Changing a minibinder against a Filimonas DUF7674 protein

The target is a DUF7674 domain-containing protein from Filimonas.

Target sequence: MNQYEVPALIAERIPELRDEIIEQPQPCNVNNAVHILANYTQKMCNAHDLLSIQKCMKLADRIYTRGNAAVQNAVVNVFVYSFSAFRLTCNKVEWRLLQAKMPINLYSAYVQQVLKSGI

Starting binder sequence: SIDEMFDLAFALGQNISNIAGAKYTKKLDFLEKQIENKVIEYEEFKRKIEEIENELDEEEEEEPEEFIEQMRKLLKLLKEALEKIEKEAKQ

A model of the two together, with the target as the first chain:
């Protein structure tokens, strides 16, 4: 899966985001598309909708595992990098549940980012 | 914060237990209890992690390659988290 296929996949899997993706300058930048997904995930965190958060994590993992290097970098640098903000808007119980069910490739990337930041 | 690092280490231990199955569960359960209680025997903890890593090396041909790779990655991250916790505890 190349960087040009990611916006269409997000719009297909989360139809609520279709209009926002279409409004992007074309062709839609993969970083912008992943940012739209991260913002949607943040909204689900704010609403404490654990099922929707988990669906977003699964979609991001699918994009990562099937993506080329450019796509994988976008997922890590934009989506995984947003986990610190997701954590702050979840309570402690919610975040523990999310971490326990988080796709391993995403969680490994998150842990590496936290350890490198000196936190 | 050191509390955040303990939470991270605990979640790492649980993720490892989820994929490891019964073979490694007893060693991981002991380690997870130390992290949960925030009373860590660092040398013993590091040694037990190394024991698990050595067992993975012995089983590399018998287990799926993805499982071995995931276990090694998570165990390495757990060791790094513990080293940071130990360093902050000495300050």
């Amino acid at each position: 899966m190349n960087q040009y296929e990611v916006p269409a996949l997000i719009a297909e899997r989360i139809p609520e985001l279709r209009d926002e993706i279409i409004e992007q300058p074309q062709p839609c930048n993969v970083n912008n598309a992943v940012h739209i997904l991260a913002n949607y995930t943040q909204k689900m965190c704010n609403a404490h909708d654990l099922l929707s958060i988990q669906k977003c994590m699964k979609l991001a993992d699918r994009i990562y595992t099937r993506g080329n290097a450019a796509v994988q970098n976008a997922v890590v640098n934009v989506f995984v990098y947003s986990f610190s903000a997701f954590r702050l808007t979840c309570n402690k119980v919610e975040w523990r549940l999310l971490q326990a069910k988080m796709p391993i490739n995403l969680y490994s990337a998150y842990v590496q980012q936290v350890l490198k930041s000196g936190i | 914060s050191i509390d955040e690092m303990f939470d991270l280490a605990f979640a790492l231990g649980q993720n490892i237990s989820n994929i490891a199955g019964a073979k490694y569960t007893k060693k991981l359960d002991f380690l997870e209890k130390q992290i949960e209680n925030k009373v860590i025997e660092y040398e013993e903890f590091k040694r037990k992690i190394e024991e698990i890593e050595n067992e993975l090396d012995e089983e590399e041909e018998e287990e799926p390659e993805e499982f071995i790779e995931q276990m090694r990655k998570l165990l390495k991250l757990l060791k790094e988290a513990l080293e940071k916790i130990e360093k902050e505890a000495k300050q």

All structures and binding effects described here are computed, and none is measured.

(1) The likely effect of E4D with A81M is that binding gets neither stronger nor weaker. In the binder's first helix, the shorter D4 keeps the salt bridge to target R87. In its fourth helix, M81 reaches target V111 and L115, where alanine only grazed L115. Binder M5 and L12 lose contact with those same residues, which may cancel the gain. The starting design remains the running best.

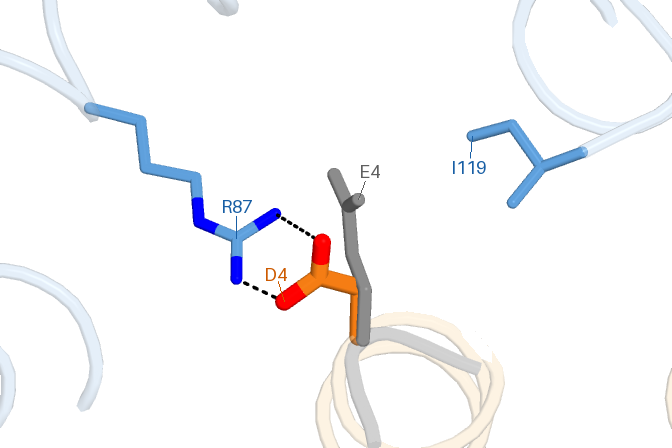
E4D near target R87 and I119, with the old side chain gray, the new one orange and target residues blue. The close-ups each come from a single predicted structure, whose polar contacts are dashed; some don't hold up in repeat predictions, and the text doesn't count them.

(2) For L8Y with I19L, the predicted outcome is a looser binder than the running best. In the first helix, L8 rests against target V111 and V114, and I19 against target I104. The mutant has no reliable pose, so its contacts are unknown. A bulky tyrosine may fit poorly beside the valines, but the changes cannot be separated. Neither is kept.

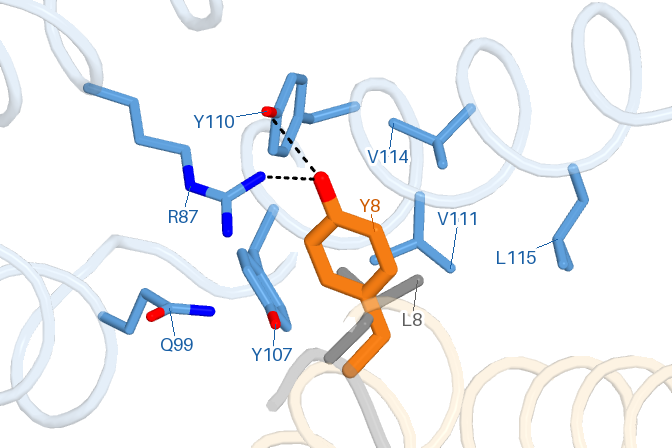
L8Y with target Y107, Y110, V111 and V114.

(3) The A11H and L77G mutant looks like a step backward in predicted binding. A11 lies against target Q99 and Y107, while L77, in the fourth helix, covers target S108, V111 and Q112. The mutant cannot be placed with confidence. Glycine removes a nonpolar side chain and tends to destabilize helices, a plausible cause, although histidine may contribute. Both are discarded.

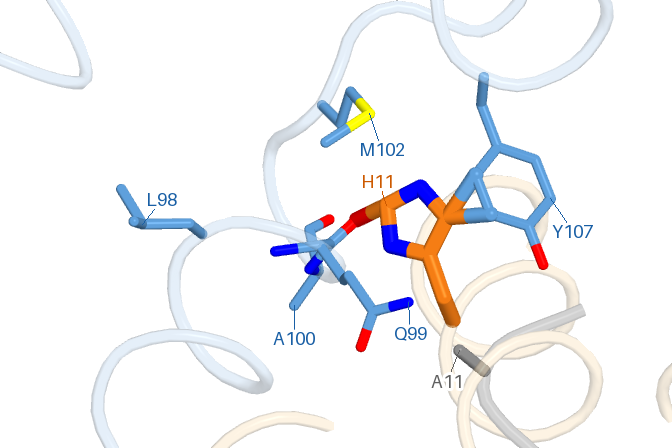
A11H with target Q99, A100, M102 and Y107.

(4) E80L with A81W is likely to weaken binding. Both original residues sit in the fourth helix and only brush target L115. No dependable pose emerges for the mutant. Since methionine is tolerated at 81, the trouble may be the greater bulk of tryptophan or the loss of glutamate at 80. The running best stands.

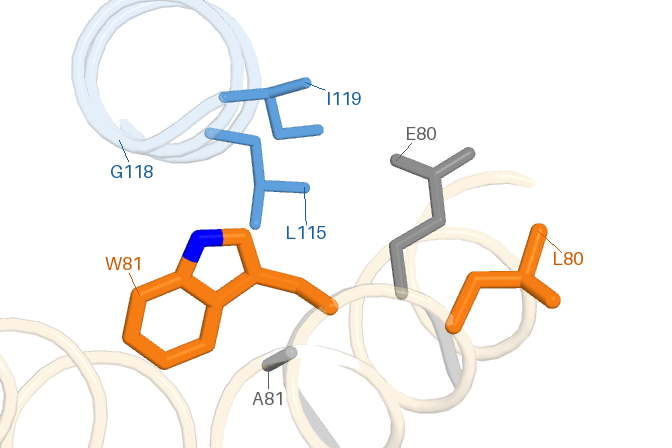
E80L and A81W beside target L115, G118 and I119.

(5) For N15Q with I19Y, the prediction is a much tighter binder than the running best. N15 hydrogen-bonds to the backbone of target Q99. The longer Q15 also reaches the backbone of target M102, and trades contact with target Y107 for I104. Y19 lies against I104, as isoleucine did, and binder Q70 gains a hydrogen bond to target N105. Better coverage around this target loop may outweigh contacts lost by binder M5, L12 and K73, though neither change can be credited alone. Both enter the new running best.

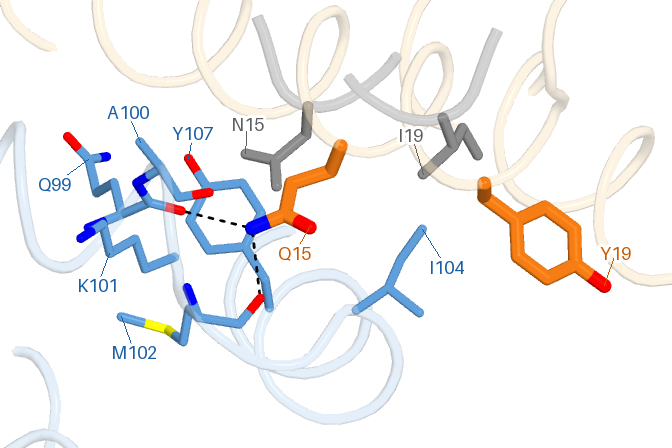
N15Q and I19Y with target Q99, M102, I104 and Y107.

(6) The E4V and Q14D mutant looks like a large step backward in predicted binding. V4 gives up the salt bridge to target R87, and D14, like the glutamine before it, scarcely meets target A100. Binder Q15 loses target I104, and binder Q70 its bond to target N105. Aspartate is a poor helix former and may unsettle the first helix, but this pair alone cannot locate the fault. The mutant is set aside.

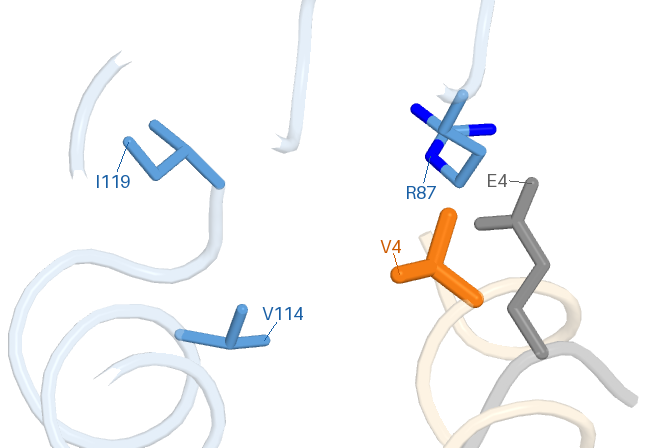
E4V near target R87, V114 and I119.

(7) The likely effect of A11E with A81V is that binding stays about the same. E11 forms salt bridges with target R87 and R96 and hydrogen bonds with target W95 and Y107, while V81 keeps alanine's contact with target L115. However, binder E4 loses its bridge to R87, and binder L8 loses target V111. These losses, and the cost of stripping water from a charge, may offset the new bonds. Neither change is adopted.

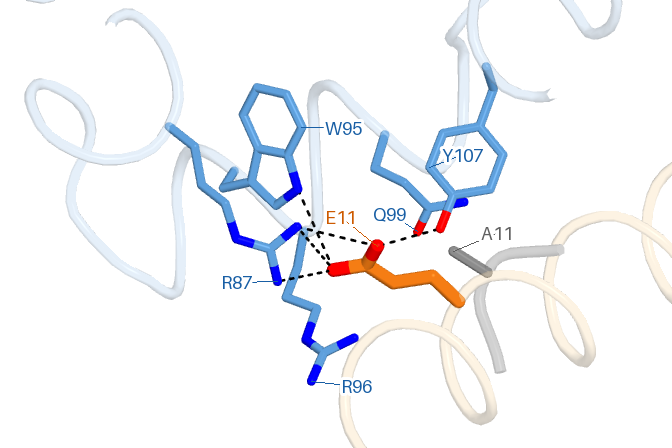
A11E among target R87, W95, R96, Q99 and Y107.

(8) For E4V with L8I, the predicted outcome is a tighter binder than the running best. V4 again forfeits the bridge to target R87. I8 loses a backbone hydrogen bond to target Y107 but adds Y110 to its contacts with V111 and V114. Binder M5 and E80 settle against target L115, and binder L12 against V111, suggesting a better nonpolar fit. Both changes are carried forward, and the presence of E4V here casts suspicion on Q14D in mutant 6.

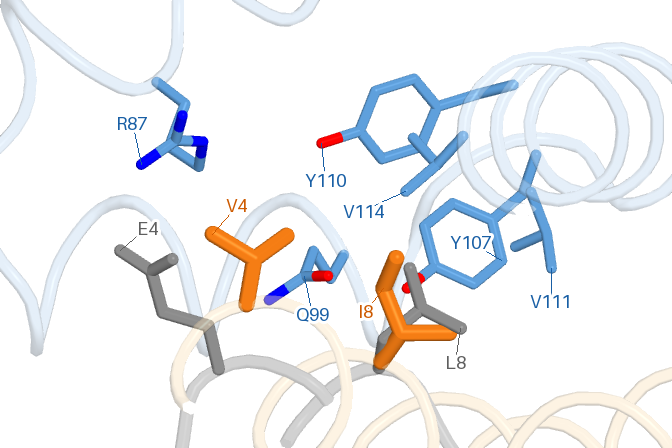
L8I and E4V with target R87, Y110, V111 and V114.

(9) The M5L and E69R mutant looks like a major setback for predicted binding. Position 5 moves from target L115 to I119, while position 69, in the fourth helix, has no lasting target contact before or after. The binder shifts, gaining contacts with target I104 and S108 but separating its I8, L12 and Y19 from target V114, V111 and I104, respectively. Branched leucine may fit less well than flexible methionine, though the charge reversal could also matter. Both are dropped.

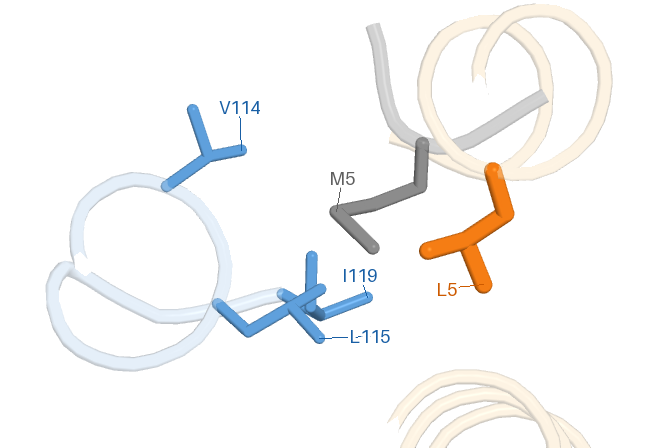
M5L near target V114, L115 and I119.

(10) F10L with Q15K is likely to leave binding about where it is. L10 loses the contact that phenylalanine makes with target R96. K15 keeps the hydrogen bonds to the backbone of target Q99 and M102, adds one to A100, and leans on target Y107. Lysine appears to substitute for glutamine as a long hydrogen-bond donor, without net benefit in this pairing. The running best is unchanged.

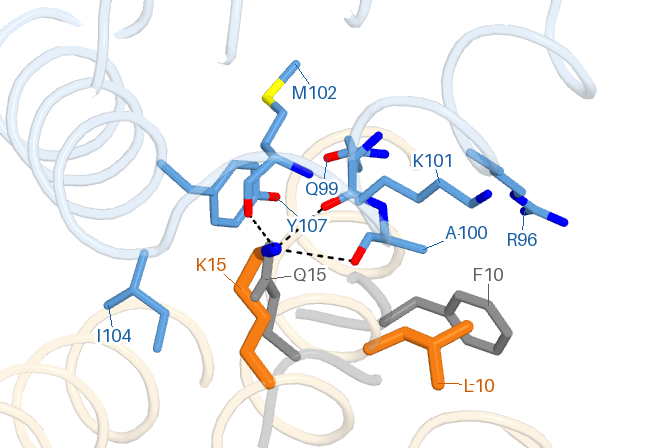
Q15K and F10L with target R96, Q99, A100, M102 and Y107.

(11) For I8L with A11G, the prediction is a binder on par with the running best. L8 retains target Y110, V111 and V114 and recovers the backbone bond to Y107. G11 largely withdraws from target Q99 and Y107, while binder D7 gains a salt bridge to target R87. Either leucine or isoleucine seems to suit position 8. Neither change is retained.

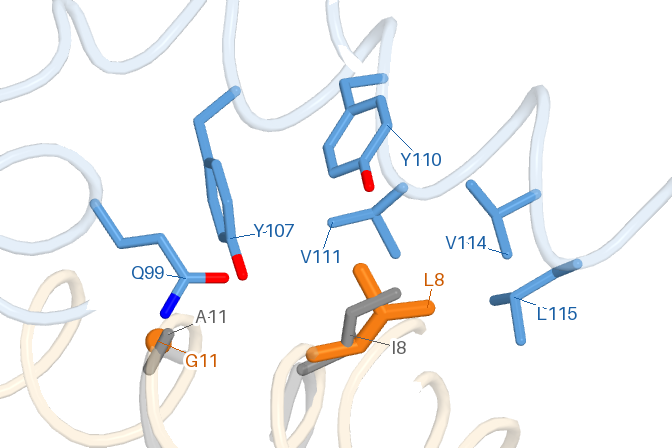
I8L and A11G with target Q99, Y107, Y110, V111 and V114.

(12) The D7V and F10L mutant looks like a large step backward in predicted binding. In the running best, D7 lies at the margin of target R96 and Q99, and F10 rests on R96. The mutant yields no trustworthy pose. Because F10L is tolerated in mutant 10, the likelier cause is D7V, which removes a negative charge near the target's arginines. Both are rejected.

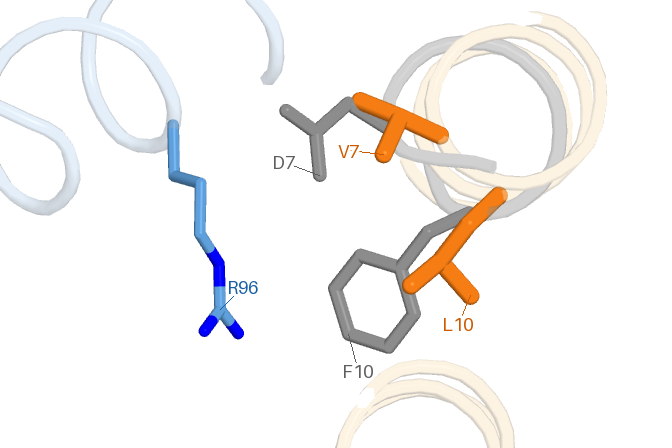
D7V and F10L beside target R96.

(13) The likely effect of F45M with Q70N is that binding gets stronger. Position 45, in the binder's third helix, makes no persistent target contact with either side chain. In the fourth helix, the shorter N70 loses the hydrogen bond to target N105 and only skims I104 and N105. These contacts do not explain the gain. The mutant becomes the running best.

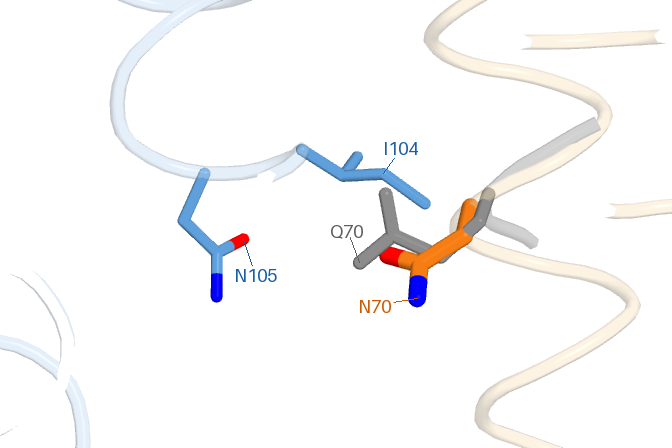
Q70N near target I104 and N105.

(14) For E80Q with K84A, the predicted outcome is a looser binder than the running best. Q80 stays against target L115. K84, in the fourth helix, only brushes target V114, L115 and G118, and alanine brushes L115 alone. Binder L12 loses target V111. Glutamate and lysine one turn apart can stabilize a helix, so the cost may arise within the binder. Neither change is kept.

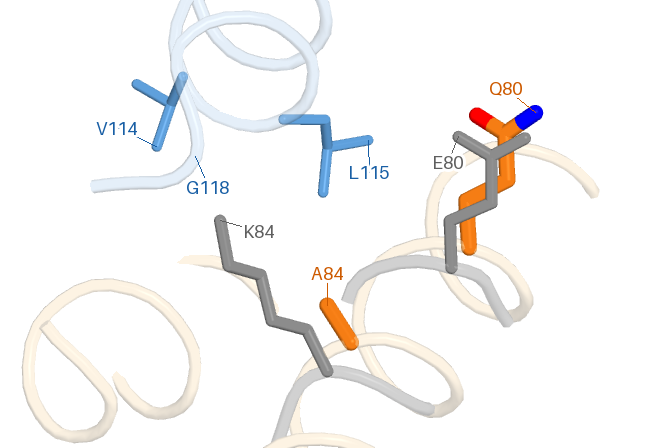
E80Q and K84A with target V114, L115 and G118.

(15) The D7R and L77R mutant looks like a severe setback for predicted binding. In the running best, D7 forms a salt bridge with target R96, and L77 lies against target S108 and V111. The mutant's pose is uncertain. Arginine at 7 would face a like charge, and at 77 would bring charge into a largely nonpolar contact, so either could be responsible. Both are discarded.

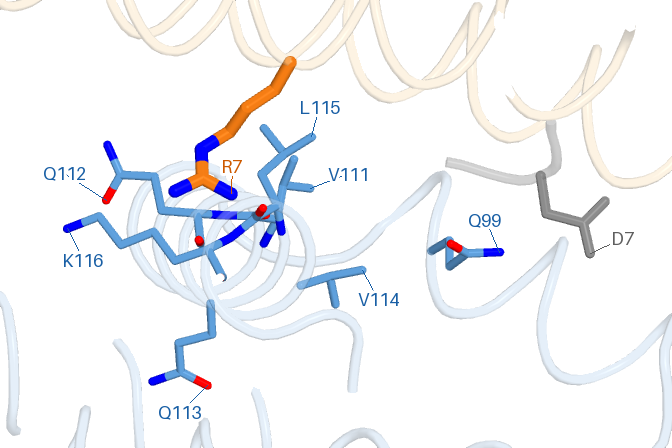
D7R, with the mutant laid onto the earlier design's pose and target Q99 and V111 through K116 drawn.

(16) F10I with K73I is likely to weaken binding. I10 loses phenylalanine's already faint contact with target R96. In the fourth helix, K73 lies along target S108, which the shorter isoleucine hardly reaches, and binder L12 loses target V111. Side chains branched close to the backbone may suit these helical positions poorly, although their effects are not separated. The running best stands.

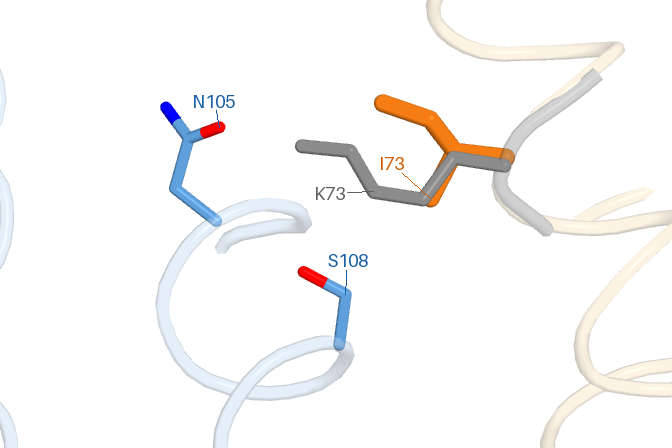
K73I near target N105 and S108.

(17) For V4R with Q15M, the prediction is a binder on par with the running best. Where valine makes little contact, R4 hydrogen-bonds to target S84 and Y110, but it sits close to the like charge of target R87. M15 exchanges glutamine's bonds to the target backbone for packing against M102, I104 and Y107, and binder I8 loses target Y110. Gains and losses appear to balance, and neither change is adopted.

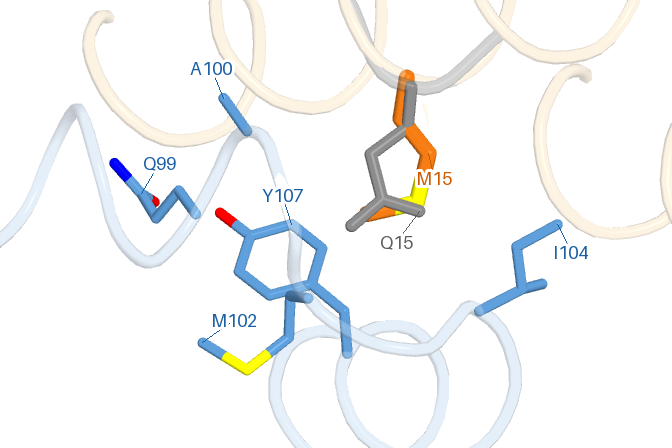
Q15M with target Q99, M102, I104 and Y107.

The best design overall is mutant 13, which carries E4V, L8I, N15Q, I19Y, F45M and Q70N. It has a confidently modelled interface and is predicted to bind much more tightly than the starting design.

Final binder sequence: SIDVMFDIAFALGQQISNYAGAKYTKKLDFLEKQIENKVIEYEEMKRKIEEIENELDEEEEEEPEEFIENMRKLLKLLKEALEKIEKEAKQ

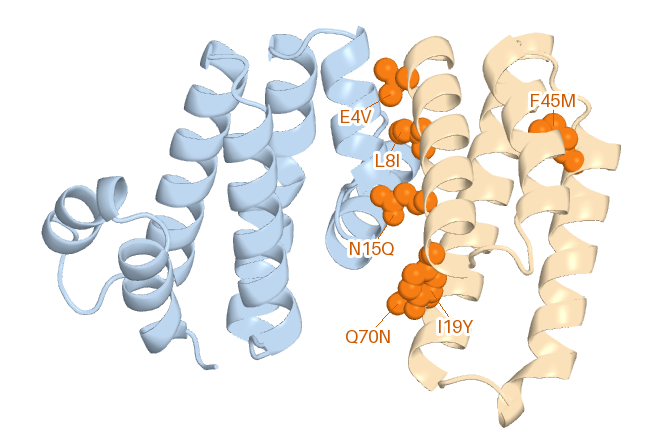
The final complex, with the target pale blue, the binder pale orange and side chains that differ from the start as orange spheres.

The predictions favor a binder whose first and fourth helices cover the target's helical face from I104 to L115 with mostly nonpolar side chains. On the binder, this means methionine at 5 against target L115, isoleucine or leucine at 8 against Y110, V111 and V114, and leucines at 12 and 77 against V111. Binder Y19 and L74 cover target I104, K73 lies along S108, and E80 meets L115.

Toward target Q99 and M102, the predictions favor a long side chain at binder position 15: glutamine, with lysine and methionine comparable in the pairs tried. They also favor keeping aspartate at 7 near target R96. Alanine suffices at 11, and salt bridges from 4 or 11 appear unnecessary.

The changes to avoid, with the caution that each is tested only in a pair, are large aromatics at binder positions 8 and 81, glycine or arginine at 77, aspartate at 14, leucine at 5, isoleucine at 73, and loss of the negative charge at 7 or 80.